Engineer: The target is a phage tail assembly protein from Leifsonia, or possibly one domain of it: MAEIDITPAEKREPLIINYGEMRVGPLPGSAPSELLTIIDSIPKPKVMAGKQKESYENLVASATGSFLYDRVIPADQKALLDLDDIRLILPAWMKYVKLGES

The starting nanobody, numbered sequentially along the chain, is: QVQLQESGGGLVQAGGSLRLSCTASGRTSSILLDGWFRQAPGKDREFVAAITRKLGETDNAGSVKGRFTISRDNAKNTVYLQMNSLKPEDTAVYYCAALFADRSRPPYVDIYWGQGTQVTVSS

Folding the sequences together gives this model.
């Protein structure tokens, strides 16, 4: 019988974003596996440069923003936030969880 | 768990217009984003346009920006692709896609595809 040890991955603390007078969150400190699976399902262009790269990155950002709004942001906070708010919040969360860095 | 039905493809002259439709059924409340992709002969499937379900954010690939417009009719659960100023290079099979995520039961994450509709742009 063979056994191995695997050390669990460390997770960053949940994030609170101060957005004007509103405290948005807590948001996950690491990219949820569901979100990573969503991103992996999006077809990548063969040439990751120029306008094709920009279009792909915008699509990933839109999918990530839709996930953030619909599945991550607490229900009572959703009613207070619109698309313009999500466009400002999303880059901060993506950077914190290290999405969109190559 | 989601079924997608495209319509509206056909043959059109360069400079012409078409409107594609995609109607979703099934567990549609779990869709995060609807989109259109296309695949020309001998090429990989490429992104065309997308719209997010709750907030209605739209995106277009650079190659179709200013010519194609994605929109949605929530009452009909239908997404549209208005294609204007069509070029022979737009000739492809166009696929409707739905990005699905539902934590409550399997499948938790998937992407659903329609069967595709042919668009042919003659010179």
């Amino acid at each position: 019988m063979a056994e191995i040890d695997i050390t669990p991955a460390e997770k960053r603390e949940p994030l609170i974003i101060n957005y004007g007078e509103m405290r948005v969150g807590p948001l996950p400190g690491s990219a949820p596996s569901e979100l990573l699976t969503i991103i992996d399902s999006i077809p990548k262009p063969k040439v990751m440069a120029g306008k094709q790269k920009e279009s792909y990155e915008n699509l990933v950002a839109s999918a990530t923003g839709s996930f953030l709004y619909d599945r991550v942001i607490p229900a009572d906070q959703k009613a207070l936030l619109d698309l313009d708010d999500i466009r400002l919040i999303l880059p901060a969360w993506m950077k914190y969880v290290k999405l969109g860095e190559s | 768990q989601v079924q997608l039905q495209e319509s509206g493809g056909g043959l059109v002259q360069a400079g012409g217009s078409l409107r594609l439709s995609c109607t979703a059924s099934g567990r549609t409340s779990s869709i995060l984003l609807d989109g259109w992709f296309r695949q020309a002969p001998g090429k990989d499937r490429e992104f065309v346009a997308a719209i997010t379900r709750k907030l209605g954010e739209t995106d277009n690939a650079g190659s179709v920006k200013g010519r194609f417009t994605i929109s949605r009719d929530n009452a009909k659960n239908t997404v549209y692709l208005q294609m204007n100023s069509l070029k022979p290079e737009d000739t492809a099979v166009y696929y409707c896609a739905a990005l699905f995520a539902d934590r409550s039961r399997p499948p938790y994450v998937d992407i659903y595809w329609g069967q595709g509709t042919q668009v042919t742009v003659s010179s």

Analyst: Every structure and every effect on binding discussed here is computed rather than measured.

Engineer: What does A50G/E57L in the nanobody's CDR2 do?

Analyst: Predicted affinity drops sharply, and no reliable pose emerges. In the starting design, A50 grazes target L59, while E57 rests against target L83 and forms a salt bridge with R87. Leucine cannot make that charge pair, a plausible cost, though glycine may also contribute. The starting design remains the template, the best so far and the base for each trial.

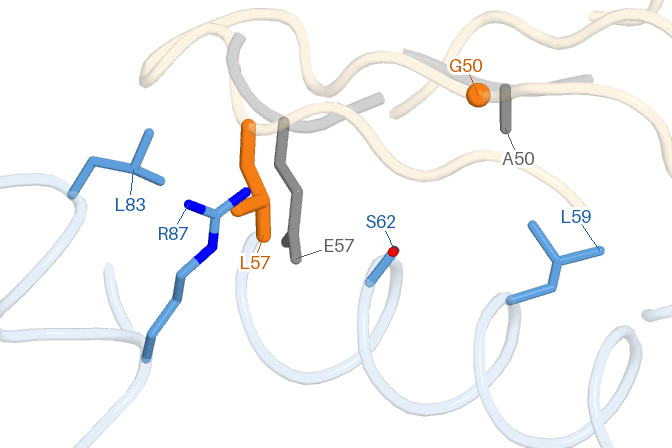
E57L and A50G near target L59, S62, L83 and R87, with old side chains gray, new ones orange and target residues blue. The close-ups each come from a single predicted structure, whose polar contacts are dashed; a bond that most other predictions lack is treated as absent in the text.

Engineer: And D102S/Y108H, in CDR3?

Analyst: The calculation strongly disfavors it, and the pose is uncertain. Both original residues only brush target E34, and D102 also brushes R71. Such faint contacts don't explain the loss.

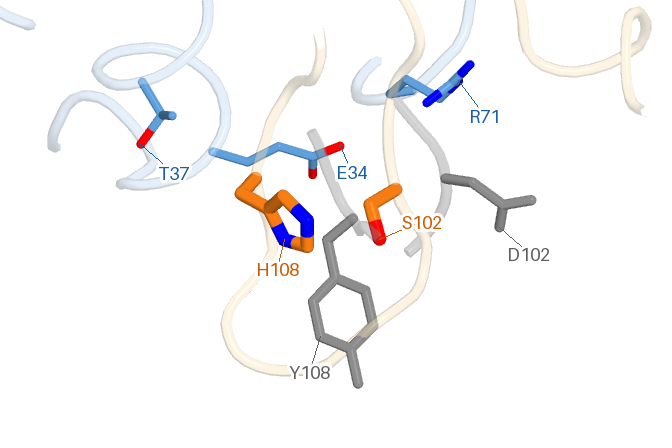
D102S and Y108H laid onto the template's pose, near target E34, T37 and R71.

Engineer: Next is A50I/K54H, in CDR2.

Analyst: Predicted binding is weaker. I50 fills in against target L59, and H54 keeps the lysine's packing on target Y69 and D70 while adding a hydrogen bond to D70. Losing a positive charge beside that aspartate can't be assumed to be the cause, and the added contacts leave the decline unexplained.

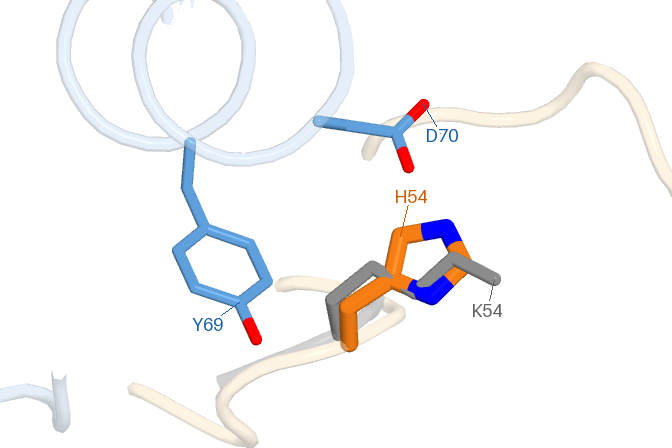
K54H beside target Y69 and D70.

Engineer: How does S30D/A101V/P107G fare?

Analyst: Predicted affinity increases, so this becomes the template. In CDR3, V101 retains alanine's contact with target I38 and its backbone hydrogen bond to R71, and now packs against R71 too. In CDR1, D30 keeps its own backbone bond to that arginine. G107 comes near target E34, while binder R103 shifts from E34 to D70 and R71. A fuller nonpolar fit at 101 may help, but the three mutations can't be separated.

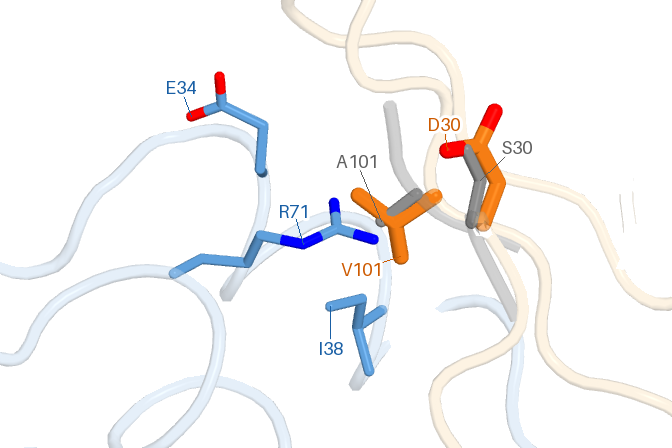
A101V and S30D with target E34, I38 and R71.

Engineer: What about K54S/I111M?

Analyst: It is predicted to strengthen binding and is carried forward. S54 still leans on target Y69 and now hydrogen-bonds to D70, which suggests a short polar side chain suits this spot. M111, in CDR3, sits more loosely against target S41 than isoleucine does. Elsewhere, binder E57 gains a hydrogen bond to target S62 and binder V101 reaches target F67, though binder R103 loses its salt bridge with target D70. Either mutation could be responsible.

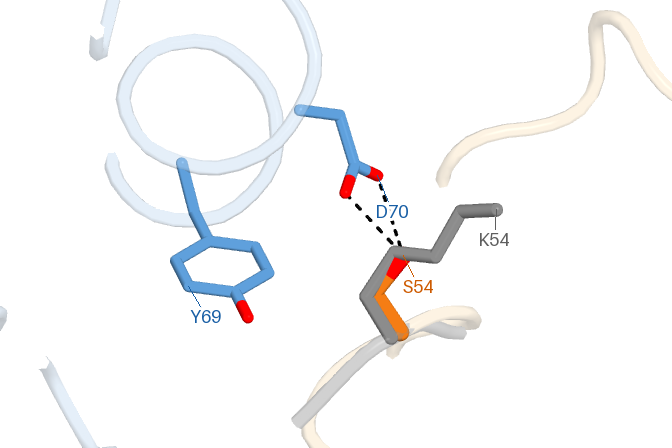
K54S beside target Y69 and D70.

Engineer: Then E57F/G107N/V109Q?

Analyst: Predicted binding is much weaker. F57 lies against target S62, L83 and R87 but gives up glutamate's hydrogen bond and salt bridge. N107 bonds to the backbone of target E34, and Q109 trades valine's packing on E34 for a hydrogen bond to T37. Both trials that make position 57 hydrophobic do badly, hinting that its charge matters.

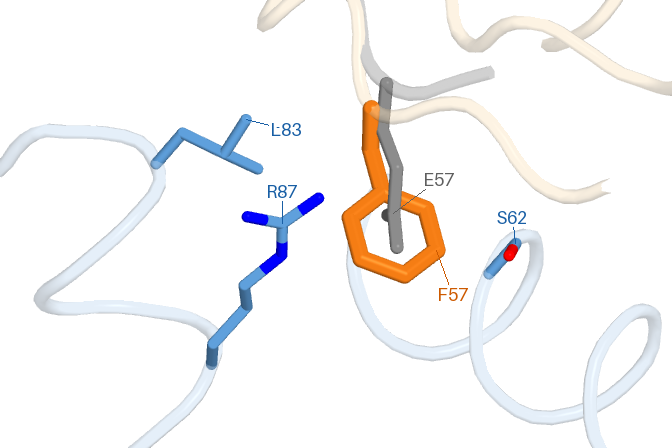
E57F among target S62, L83 and R87.

Engineer: What happens with D34T/F100S, in CDR1 and CDR3?

Analyst: Predicted affinity is essentially unchanged, and the template stays. Neither position holds a lasting contact with the target, before or after, which may explain the tolerance.

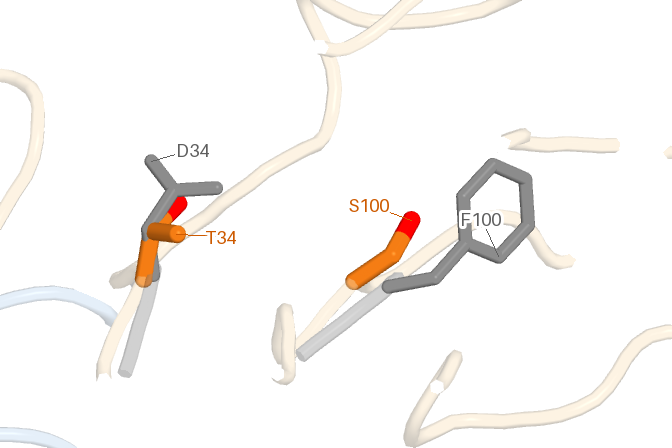
F100S and D34T, with no target residue close enough to draw.

Engineer: And T52R/R103M?

Analyst: This pair is heavily disfavored by the calculation. In CDR2, R52 keeps threonine's packing on target S62 and S66 and adds a hydrogen bond to S66. M103 removes a positive charge from beside target R71 and spreads onto E34 and F67. However, binder L32 loses its backbone bond to target S66, and binder L33 leaves target L59 and S62. The long arginine may displace CDR1 from the helix.

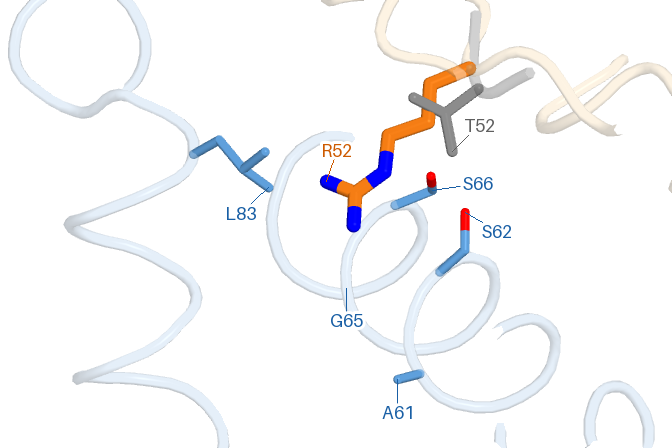
T52R near target S62, G65, S66 and L83.

Engineer: What does L33V/L99I give?

Analyst: A large decrease in predicted affinity. Binder L33 spans target L59, S62 and A63, whereas the shorter valine reaches only A63. In CDR3, I99 keeps target I38 and adds I42. Binder E57 and D59 also lose their hydrogen bonds to target S62. Leucine's reach at 33 looks important, although this trial doesn't isolate it.

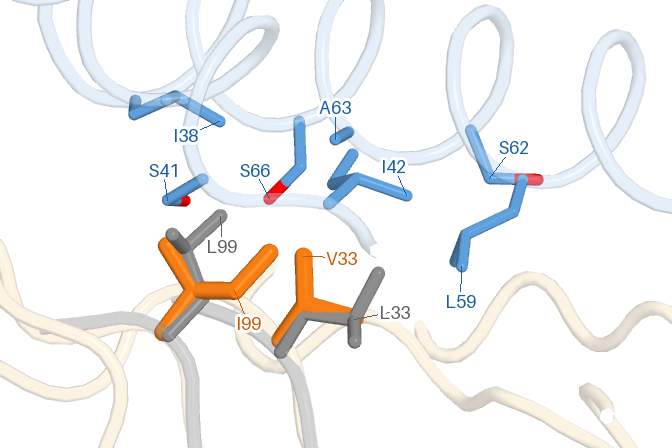
L33V and L99I with target I38, I42, L59, S62 and A63.

Engineer: How about L32P/L55Y/R103K?

Analyst: It is predicted to weaken binding greatly, with no dependable pose. In the template, L32 packs against target S66, F67 and D70 and bonds to S66 through its backbone. Proline lacks an amide hydrogen and could disrupt that arrangement. Tyrosine may be too big where binder L55 nestles among target Y69, L83 and I86. K103 keeps the charge beside target R71.

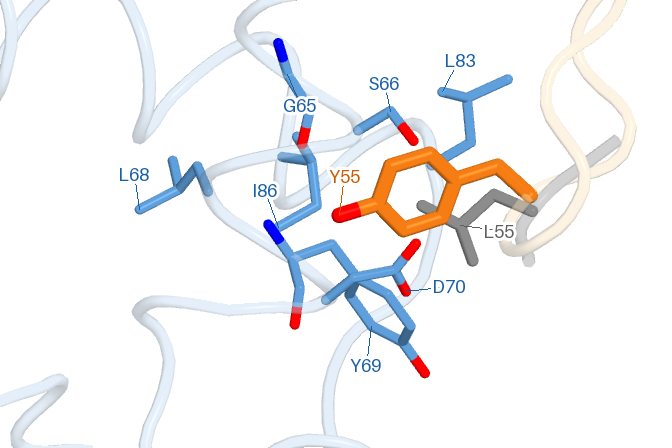
L55Y laid onto the template's pose, near target Y69, L83 and I86.

Engineer: Next is S54Y/V101Y.

Analyst: Predicted binding is far weaker, and the model can't place the nanobody with confidence. Template S54 bonds to target D70, and V101 fits among target E34, I38, F67 and R71. Either ring could crowd its site, and histidine at 54 also belongs to a disfavored variant.

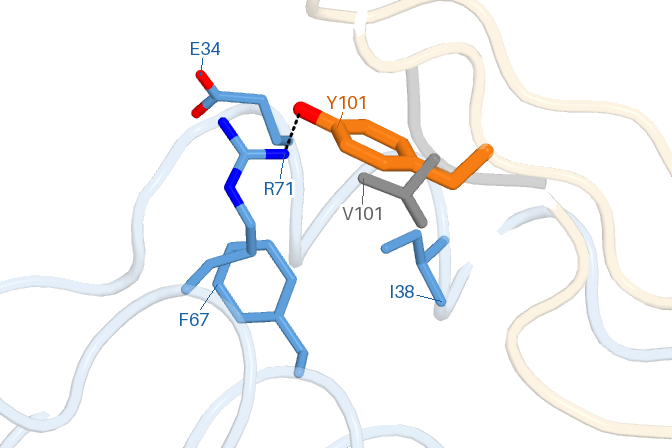
V101Y with target E34, I38, F67 and R71.

Engineer: And D30S/S104D/D110K?

Analyst: The calculation rates it about level with the template, which is kept. Serine preserves the backbone hydrogen bond to target R71, so that bond doesn't need aspartate. CDR3 positions 104 and 110 make no persistent target contact with either side chain.

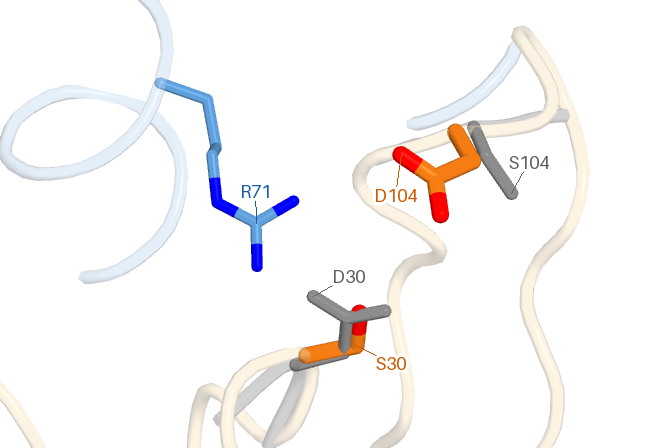
D30S and S104D, with target R71.

Engineer: What of V101W/G107Y?

Analyst: Predicted affinity falls steeply. W101 touches the same target residues as valine but loses the backbone bond to R71. Y107 rests on target S33, without glycine's backbone bond to E34. Binder L32 also loses its packing on target S66, F67 and D70, so the added bulk seems to unseat the neighboring loop.

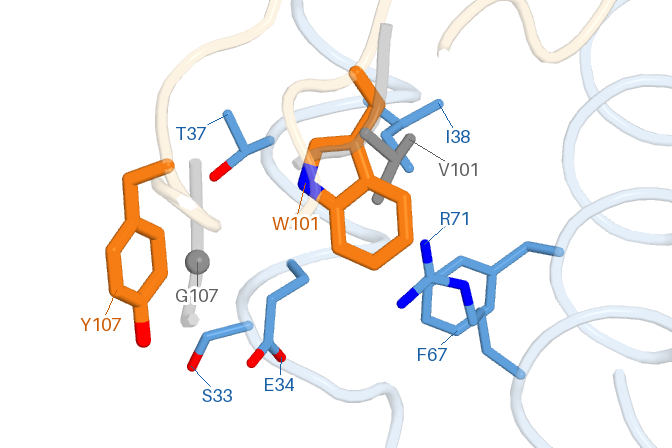
V101W and G107Y near target S33, E34, I38, F67 and R71.

Engineer: Then L55W/V109Y?

Analyst: The calculation strongly disfavors it and finds no convincing pose. Template L55 packs on target Y69, L83 and I86, and V109 on target E34, T37 and I38. These helical surfaces may lack room for large rings, though either mutation alone could account for the result.

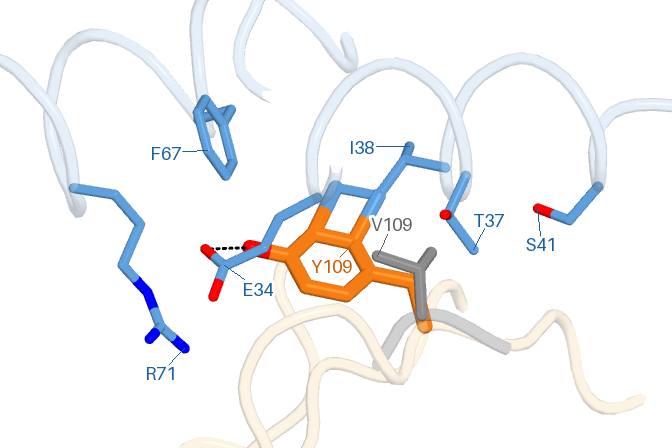
V109Y near target E34, T37, I38 and S41.

Engineer: What does D34T/Y108D do?

Analyst: It is favored by the calculation and becomes the template. Neither position contacts the target steadily, before or after, but binder D30 gains a salt bridge with target R71. The effect is presumably indirect, perhaps through loop shape. D34T paired with F100S is neutral, which points toward Y108D without proving it.

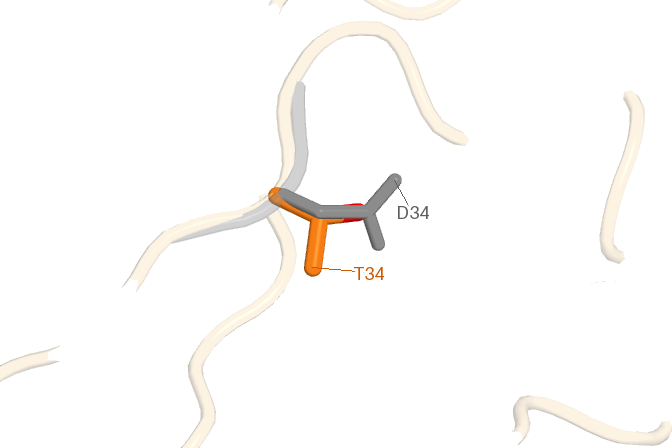
D34T, with no target residue close enough to draw.

Engineer: And F100D/R103P/S104D, all in CDR3?

Analyst: Predicted affinity decreases. Positions 100 and 104 stay clear of the target, and P103 only skims target R71, where arginine packs despite the like charge. Binder V101 loses target F67, and binder G107 its backbone bond to target E34. Proline may reshape the loop, since changes at 100 and 104 are tolerated in other trials.

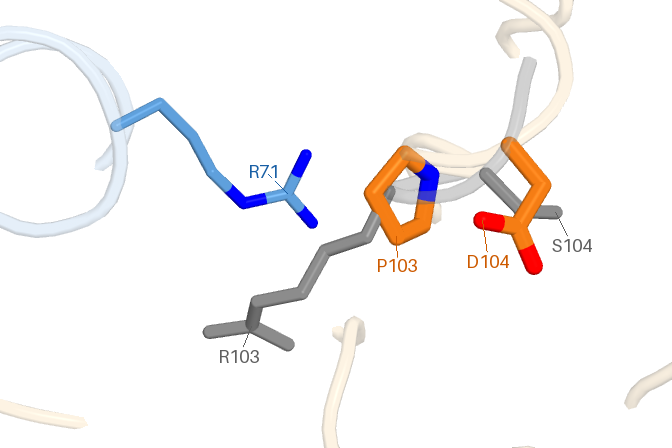
R103P and S104D, with target R71.

Engineer: How does D59Y/L99P/V109S come out?

Analyst: Its predicted binding is much weaker. Y59, in CDR2, covers target N58 and S62 but lacks aspartate's hydrogen bond to S62, and binder E57 loses that serine as well. P99 still meets target I38, while S109 hardly reaches valine's partners, target E34, T37 and I38. Both polar and nonpolar losses could contribute.

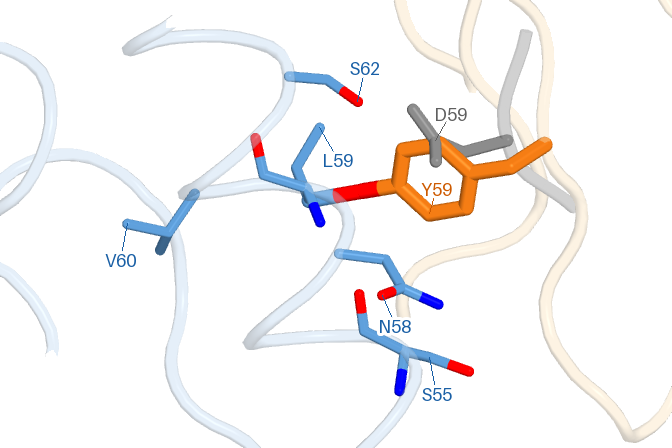
D59Y near target S55, N58, L59 and S62.

Engineer: What about D30E/L32I/T52A?

Analyst: Predicted affinity drops a long way, leaving no trustworthy pose. The changes look mild, but each alters a contact. Glutamate lengthens the side chain paired with target R71, isoleucine moves the branch that packs near target F67, and alanine shrinks the residue against target S62 and S66. The fit may depend on exact shape.

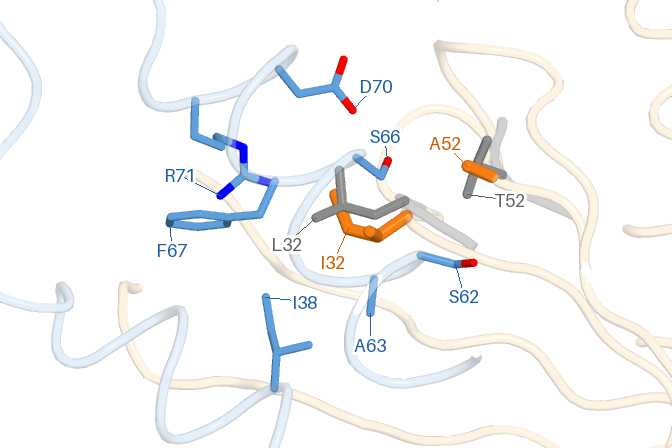
L32I and T52A near target S62, S66, F67 and D70.

Engineer: And D30Y/T52H?

Analyst: It is predicted to weaken binding severely, and the pose is unresolved. Tyrosine can't form D30's salt bridge with target R71, and histidine puts a ring where T52 meets target S62 and S66. Larger and smaller replacements at 52 all appear in strongly disfavored variants, suggesting threonine fits closely.

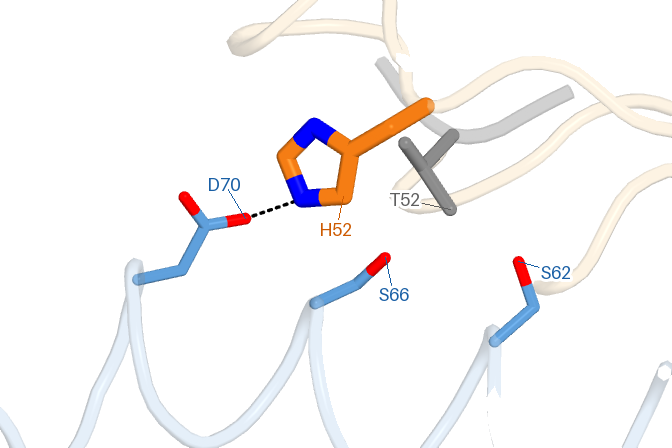
T52H near target S62, S66 and D70.

Engineer: Which design is best overall, and what does this target want from a binder?

Analyst: The best carries S30D/D34T/K54S/A101V/P107G/Y108D/I111M, with a confidently modelled interface and far stronger predicted binding than the start: QVQLQESGGGLVQAGGSLRLSCTASGRTSDILLTGWFRQAPGKDREFVAAITRSLGETDNAGSVKGRFTISRDNAKNTVYLQMNSLKPEDTAVYYCAALFVDRSRPGDVDMYWGQGTQVTVSS

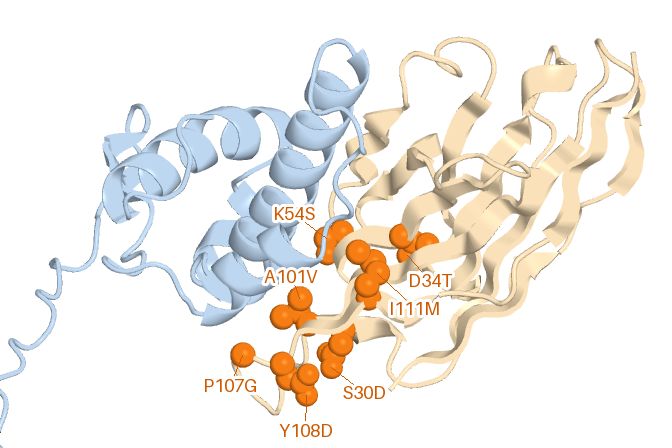
The final complex, with the target pale blue, the binder pale orange and side chains that differ from the start as orange spheres.

Analyst: The predictions favor modestly sized aliphatic side chains against the target's helices. Binder L32 and L33 cover the stretch from target L59 to D70, and binder L55 meets target Y69, L83 and I86. Binder L99, V101 and V109 gather around target I38.

They also favor well-placed polar partners: binder D30 for target R71, S54 for D70, E57 for R87 and S62, and D59 for S62. Binder T52 is best left against target S62 and S66, and the backbone bonds from binder 30, 32, 101 and 107 are worth preserving. In the framework, F37 and W113 meet target P43, F47 meets target L59, and D44 pairs with target K46, though no trial varies them.

The calculation disfavors variants with aromatic rings at binder 52, 54, 55, 101 or 109, hydrophobic replacements for E57, a shorter residue at 33, or proline at 32, 99 or 103. Because every trial combines mutations, these preferences for single positions remain inferences.